# Binding a strand edge and a helix on the leucine-responsive regulatory protein

How do you hold on to a surface that mixes exposed backbone, oily side chains and charges? That is the problem posed by our target, the leucine-responsive regulatory protein from Pseudomonadota, where an arginine-rich strand lies beside a helix bearing methionine and phenylalanines.

Here is the target: MDDNFDDADRTILRLMQSDRRIGLEVMAEECGLSVPSVQRRQKRLKDAGVIKQEVAILDPARLDYNMTLIVLVELERESLQQLDMFRKLARNEPQVQQCYYVTGDADFILICTARDMQDFEELTHRLFFENSNVRRFRTSVTMERTKVGLTLPI

And here is our starting minibinder, 68 residues long: MRNGADLTATIEEIETDPATGRPIYRLRAEADSGSSEAYRAFWEIVYEVLREADDPEPGVIFEFVRRR

Predicted starting complex, target first:
Amino acid sequence: MDDNFDDADRTILRLMQSDRRIGLEVMAEECGLSVPSVQRRQKRLKDAGVIKQEVAILDPARLDYNMTLIVLVELERESLQQLDMFRKLARNEPQVQQCYYVTGDADFILICTARDMQDFEELTHRLFFENSNVRRFRTSVTMERTKVGLTLPI
Amino acid sequence: MRNGADLTATIEEIETDPATGRPIYRLRAEADSGSSEAYRAFWEIVYEVLREADDPEPGVIFEFVRRR
Repeated sequence: MDDNFDDADRTILRLMQSDRRIGLEVMAEECGLSVPSVQRRQKRLKDAGVIKQEVAILDPARLDYNMTLIVLVELERESLQQLDMFRKLARNEPQVQQCYYVTGDADFILICTARDMQDFEELTHRLFFENSNVRRFRTSVTMERTKVGLTLPI
Repeated sequence: MRNGADLTATIEEIETDPATGRPIYRLRAEADSGSSEAYRAFWEIVYEVLREADDPEPGVIFEFVRRR
């Protein structure tokens, strides 16, 4: 990667990850830059793909998504085609929040959200039962969401 | 423990949640064919464990395996 990030770029990224109420004027003060300069840097960081998305983070319980489930999945066949089929399935499933292809005894780890256990059962029917290549899945029901986030310590 | 024609399952209390004093269960089921009946039986067992826990946020690990 031929992109270099200076201290001002890192400050902008740090502030954007912390509190959406932080406006351009505050960012400019923290960086020692003009507002237009901060705007140009943000655009460059977005255009370069450093800022991947800007989304609201919601409280699941307030929207009746009462369960978070961690699922380890083992496939029967692990050809490149079979792996890509599972990736597409997981990528297209709204209740799969994260999907990781991992080292170890499992092939994938999924972080899933569900309204309740019945809703999760229906999800497993779509992801696992209807998929004959899924040999095994193991679900851990989350007892506490102690820390949930994707922030980088920059 | 529950056995069916197409499903073998074990249920084990593995620890107690220190905050609530309630048990945490592990359920493992293996199905010979992975039929609809076996899958339904697996979920019936999951719901039975949840009813016995009598806990809105039960500690459960459950696993379904299609036997080779």

The binder pairs its third strand with the target's strand and lays its first helix against the target's helix. All structures and binding effects here come from computation, with nothing measured. Each step makes a swap or two in the best design so far, which we call the reference.

## The paired strands and a nearby loop

We begin with E63Q, on the binder's third strand. In this variant, the predicted bond with the target is weaker than in the reference. E63 lies against target R136 and R138 and forms a salt bridge with R136. Glutamine keeps the packing but loses the bridge, so the negative charge seems to matter.

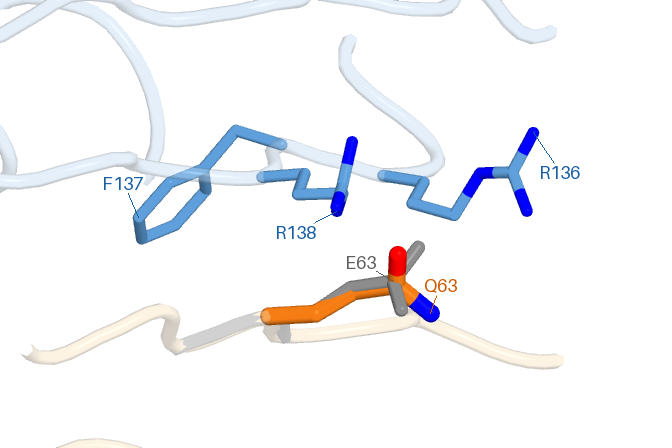
E63Q, with the old side chain in gray, the new one in orange, and target R136, F137 and R138 in blue. Here and below, any dashes link polar atoms that lie close in one sampled model; a bond that most other predictions lack is treated as absent in the text.

On the same strand, we pair V60L with V65T. Against the target, this form is predicted to perform better than the reference. Position 60 keeps its backbone hydrogen bond to target V141, and position 65 still rests on target R136. These contacts don't explain the gain, and we can't credit either swap alone. Both go into the new reference.

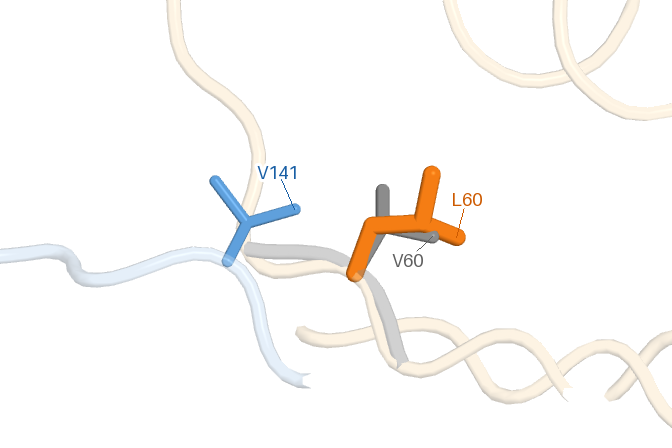
V60L beside target V141.

Now A19R, in a binder loop: computed affinity roughly matches the reference. Alanine has no lasting contact, and arginine only grazes target M143, probably too lightly to matter. We keep alanine.

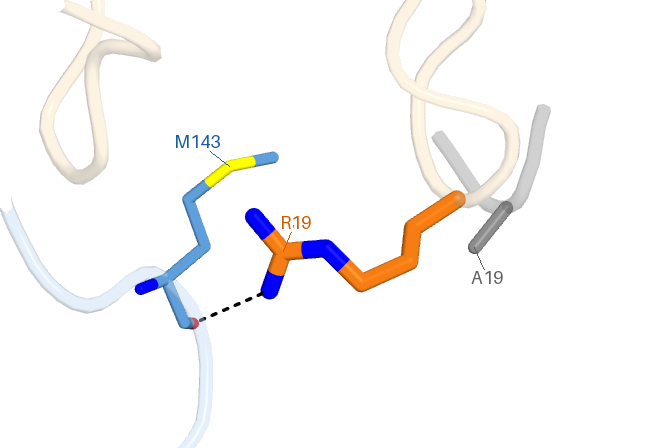
A19R near target M143.

## Where helix and strand meet

Once W43L is in the binder's helix, predicted affinity is far lower. Tryptophan spreads across target M117, F120, E121 and T124, whereas leucine reaches only E121. Other contacts shift too, and binder E63 loses its salt bridge. Being hydrophobic is apparently not enough without the ring's breadth, so W43 stays.

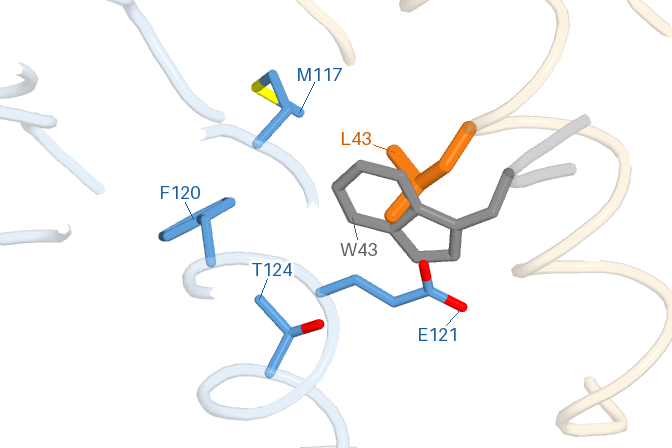
W43L facing target M117, F120, E121 and T124.

With F62N, on the third strand, the modelled binder holds the target far less firmly. The backbone hydrogen bond to target T139 survives, but the packing against target M117, F120 and T139 disappears. Small, polar asparagine presumably leaves this oily patch poorly covered.

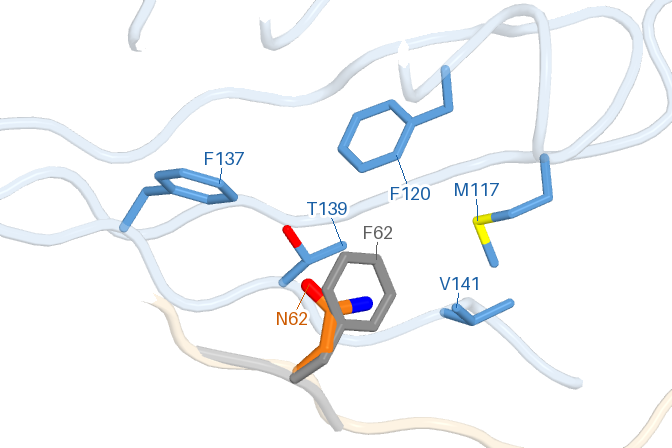
F62N among target M117, F120, F137, T139 and V141.

Were the binder to take on E63K, we would expect a large loss of binding. Lysine still lies along target R136 and R138, but it puts a positive charge beside R136 where the salt bridge was. Removing the charge hurts and reversing it hurts more, which points to electrostatics.

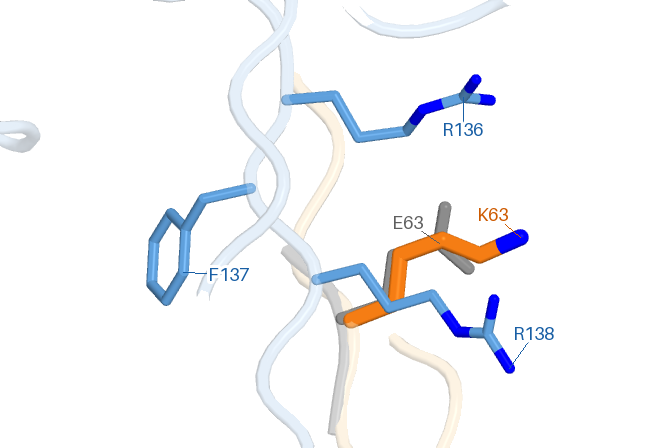
E63K alongside target R136, F137 and R138.

The next step combines F62Y with R68H. In this variant, the computed bond with the target is far weaker than in the reference. Tyrosine keeps phenylalanine's contacts. At the binder's tail, R68 touches target E76 and hydrogen-bonds to the backbone of target S132, while histidine merely brushes E76. The cost could come from a hydroxyl in oily surroundings, from the loosened tail, or from both.

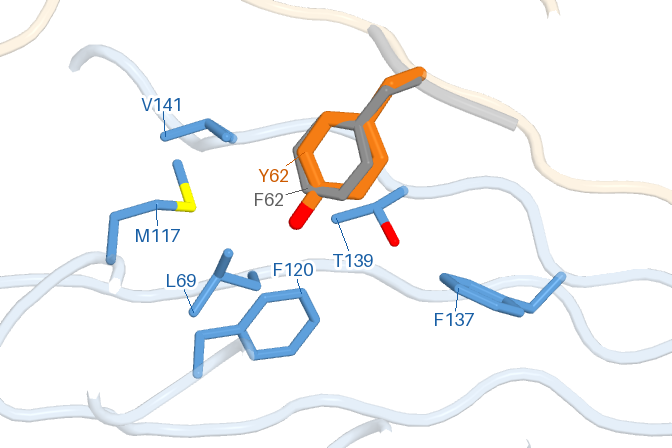
F62Y surrounded by target L69, M117, F120, F137, T139 and V141.

## Along the strand and its flanking loops

Against the target, the R66K form is predicted to perform better than the reference. Arginine, at the end of the binder's third strand, leans on target F129 and hydrogen-bonds to the target backbone at F129, N131 and V134. Lysine bonds to that backbone at S132 and V134, keeps the pairing with target R135, and gains a salt bridge to target E76.

That charge pair may explain the gain, although binder R22 also picks up contacts with target M143. We carry K66 forward in the reference, alongside L60 and T65.

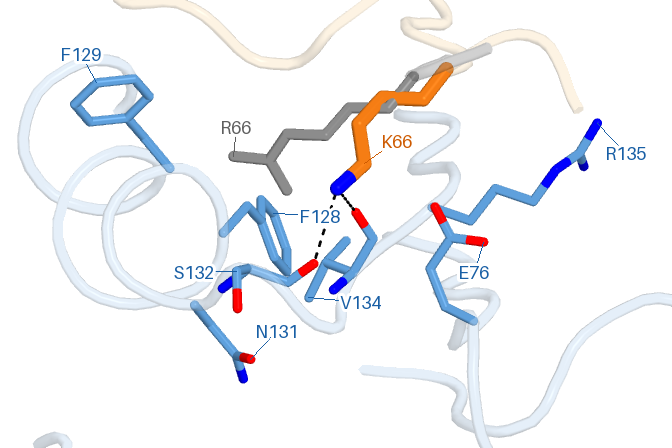
R66K with target E76, F129, N131, S132, V134 and R135.

Now put F62E on the binder: predicted affinity falls steeply. Glutamate keeps the contacts with target T139 but gives up target M117 and F120. A charge is probably costly to bury beside those nonpolar residues.

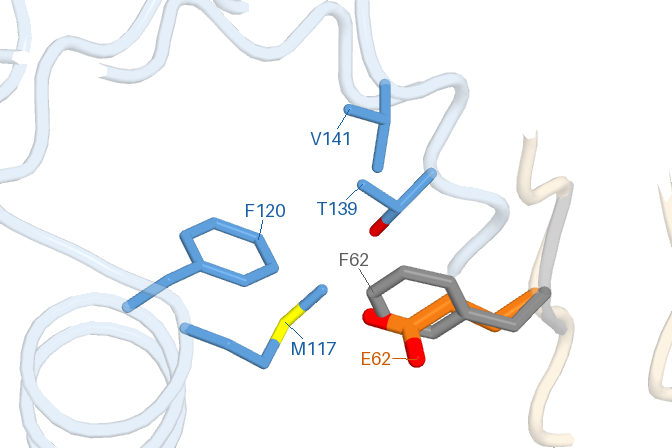
F62E beside target M117, F120, T139 and V141.

Once E57N is in the sequence, expected affinity is essentially unchanged. This binder loop position goes from having no regular partner to hydrogen-bonding with the backbone of target N66, while binder R22 and I24 let go of target M143. The changes may offset each other, and the reference stands.

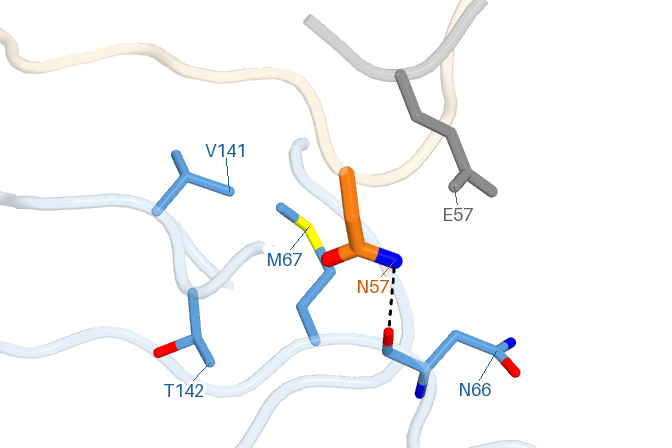
E57N near target N66, M67, V141 and T142, with the old binder laid onto the new pose.

With R22E, on the second strand, the binder is predicted to hold the target less firmly. Arginine rests on target M143 and bonds to its backbone, and glutamate does neither. Farther off, binder K66 loses its salt bridge and binder Y39 loses some contact with target T124. Since the previous step sheds the M143 contacts without a net penalty, the reversed charge or these wider shifts may matter more.

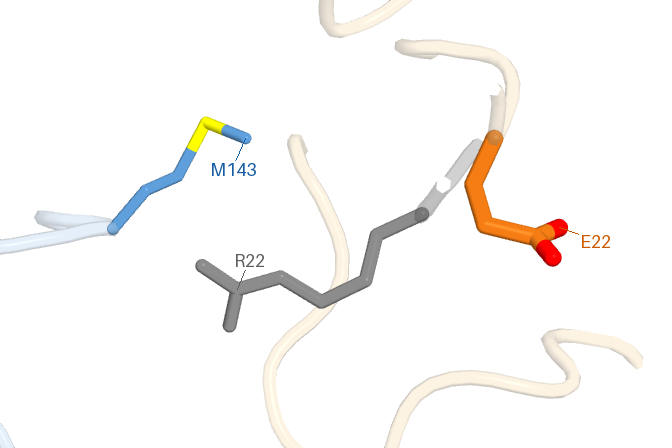
R22E next to target M143.

## The hydrophobic face

Were the binder to take on F62M, we would expect little change in binding. Methionine covers target M117, F120 and T139 as phenylalanine does, though binder R68 loses its salt bridge to target E74. We keep F62, but the position seems to need nonpolar bulk more than an aromatic ring.

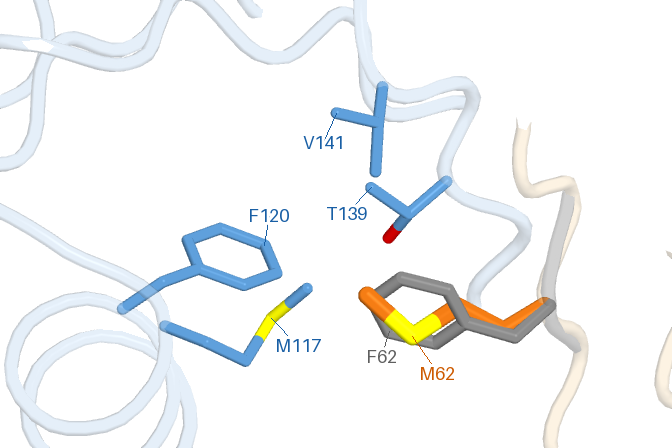
F62M against target M117, F120, T139 and V141.

In the variant combining A19R and W43Y, the predicted bond with the target is weaker than in the reference. Binder R19 again just skims target M143. Tyrosine touches target E121 and hydrogen-bonds to target T124, but lacks tryptophan's reach to M117 and F120. A19R alone is about neutral in an earlier reference, so suspicion falls on the smaller ring.

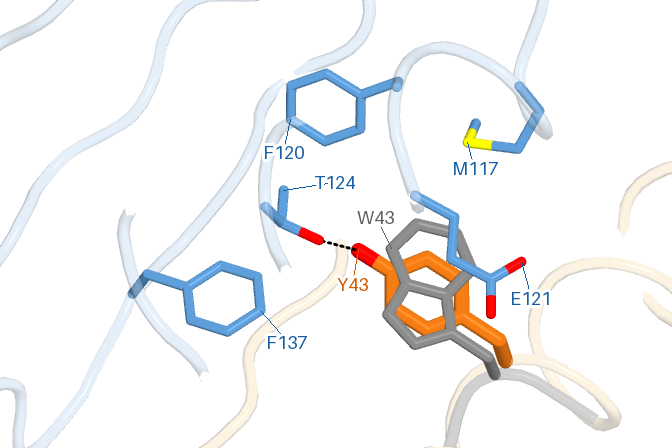
W43Y with target M117, F120, E121, T124 and F137.

Against the target, the F64E form performs far worse in the prediction. Both residues pair with the backbone of target F137 and lie against that residue. So the partner is the same, but a carboxylate is probably a poor substitute for a ring next to phenylalanine. Binder S36 also slips off target F129.

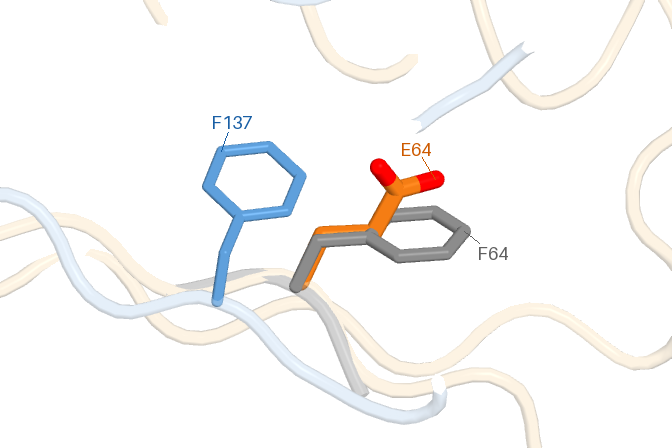
F64E opposite target F137.

## The helix and its rim

Next come S36E and E57N together: computed affinity is about level with the reference. On the binder's helix, glutamate keeps serine's contact with target F129 and adds a hydrogen bond to target H125. Binder N57 again reaches the backbone of target N66. Meanwhile, binder R22 and Y39 lose bonds to the target backbone, perhaps cancelling any benefit. Neither swap is kept.

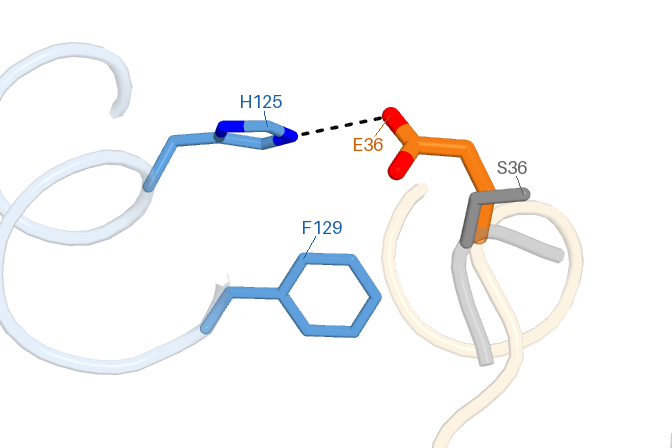
S36E beside target H125 and F129.

Once W43Y and L60S are both in the sequence, predicted affinity is lower. Serine preserves the backbone bond to target V141. Tyrosine touches target M117 and E121 and bonds to T124, but again misses F120. That fits a need for tryptophan's breadth, although this step doesn't separate the swaps.

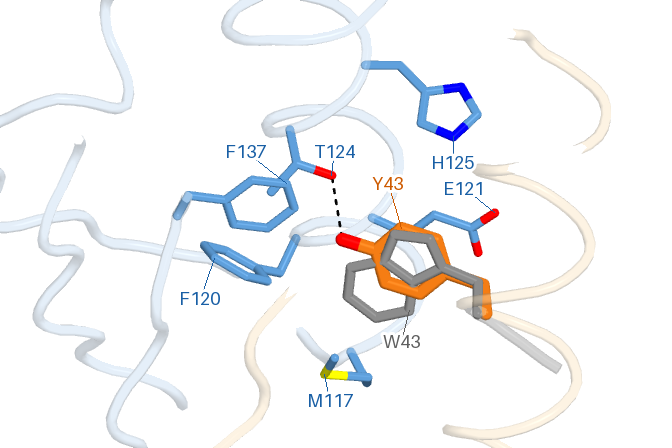
W43Y facing target M117, F120, E121, T124, H125 and F137.

With G34Y, in a binder loop, the modelled binder holds the target about as firmly as the reference. Glycine hardly reaches target F129, while tyrosine settles against target F128, F129 and V134. But binder S36 loses F129 and binder R22 loses target M143, so this may be an even trade. We keep glycine.

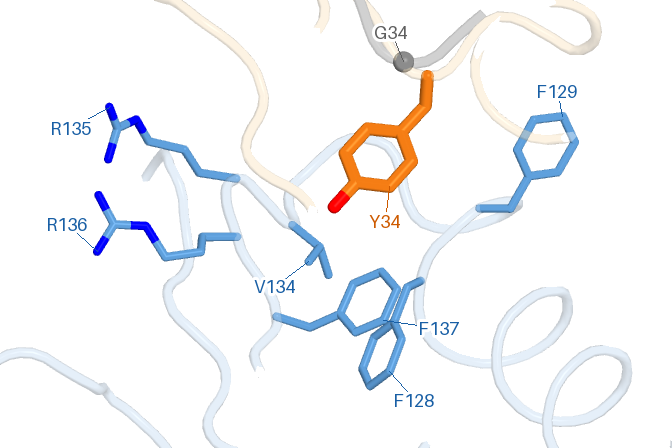
G34Y near target F128, F129, V134, R135, R136 and F137.

## The whole interface

The best design carries V60L, V65T and R66K, and is predicted to bind far better than the start, with a confidently modelled interface.

Here is its sequence: MRNGADLTATIEEIETDPATGRPIYRLRAEADSGSSEAYRAFWEIVYEVLREADDPEPGLIFEFTKRR

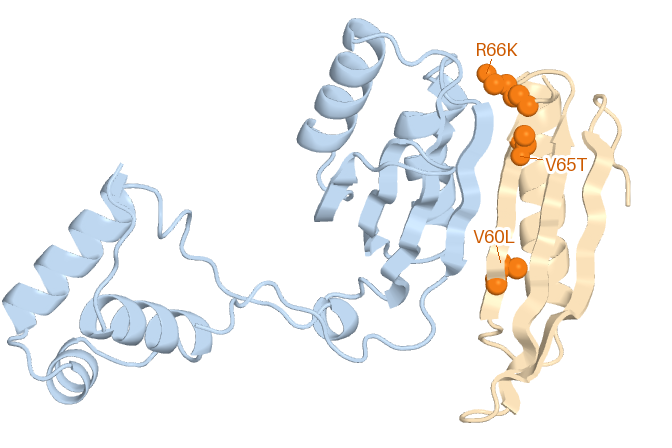
The final complex, with the target in pale blue, the binder in pale orange, and side chains that differ from the start as orange spheres.

So what does this target want? The predictions favor a binder strand paired along target R135 to V141, with large nonpolar side chains around it. On the binder, that means tryptophan at 43 and phenylalanine or methionine at 62, both covering target M117 and F120, and phenylalanine at 64 against target F137. Binder Y39 and Y47 also line the target's helix, though no step tests them.

Around that core, the predictions favor glutamate at binder position 63 for target R136, lysine at 66 for target E76 and the nearby backbone, and arginine over glutamate at 22. Binder L60 and T65 are favored as a pair, while extra contacts at 34, 36 and 57 bring no clear gain. What the predictions tell us to avoid is a smaller side chain at 43, a polar one at 62, an acid at 64, and above all at 63, a positive charge facing the target's arginines.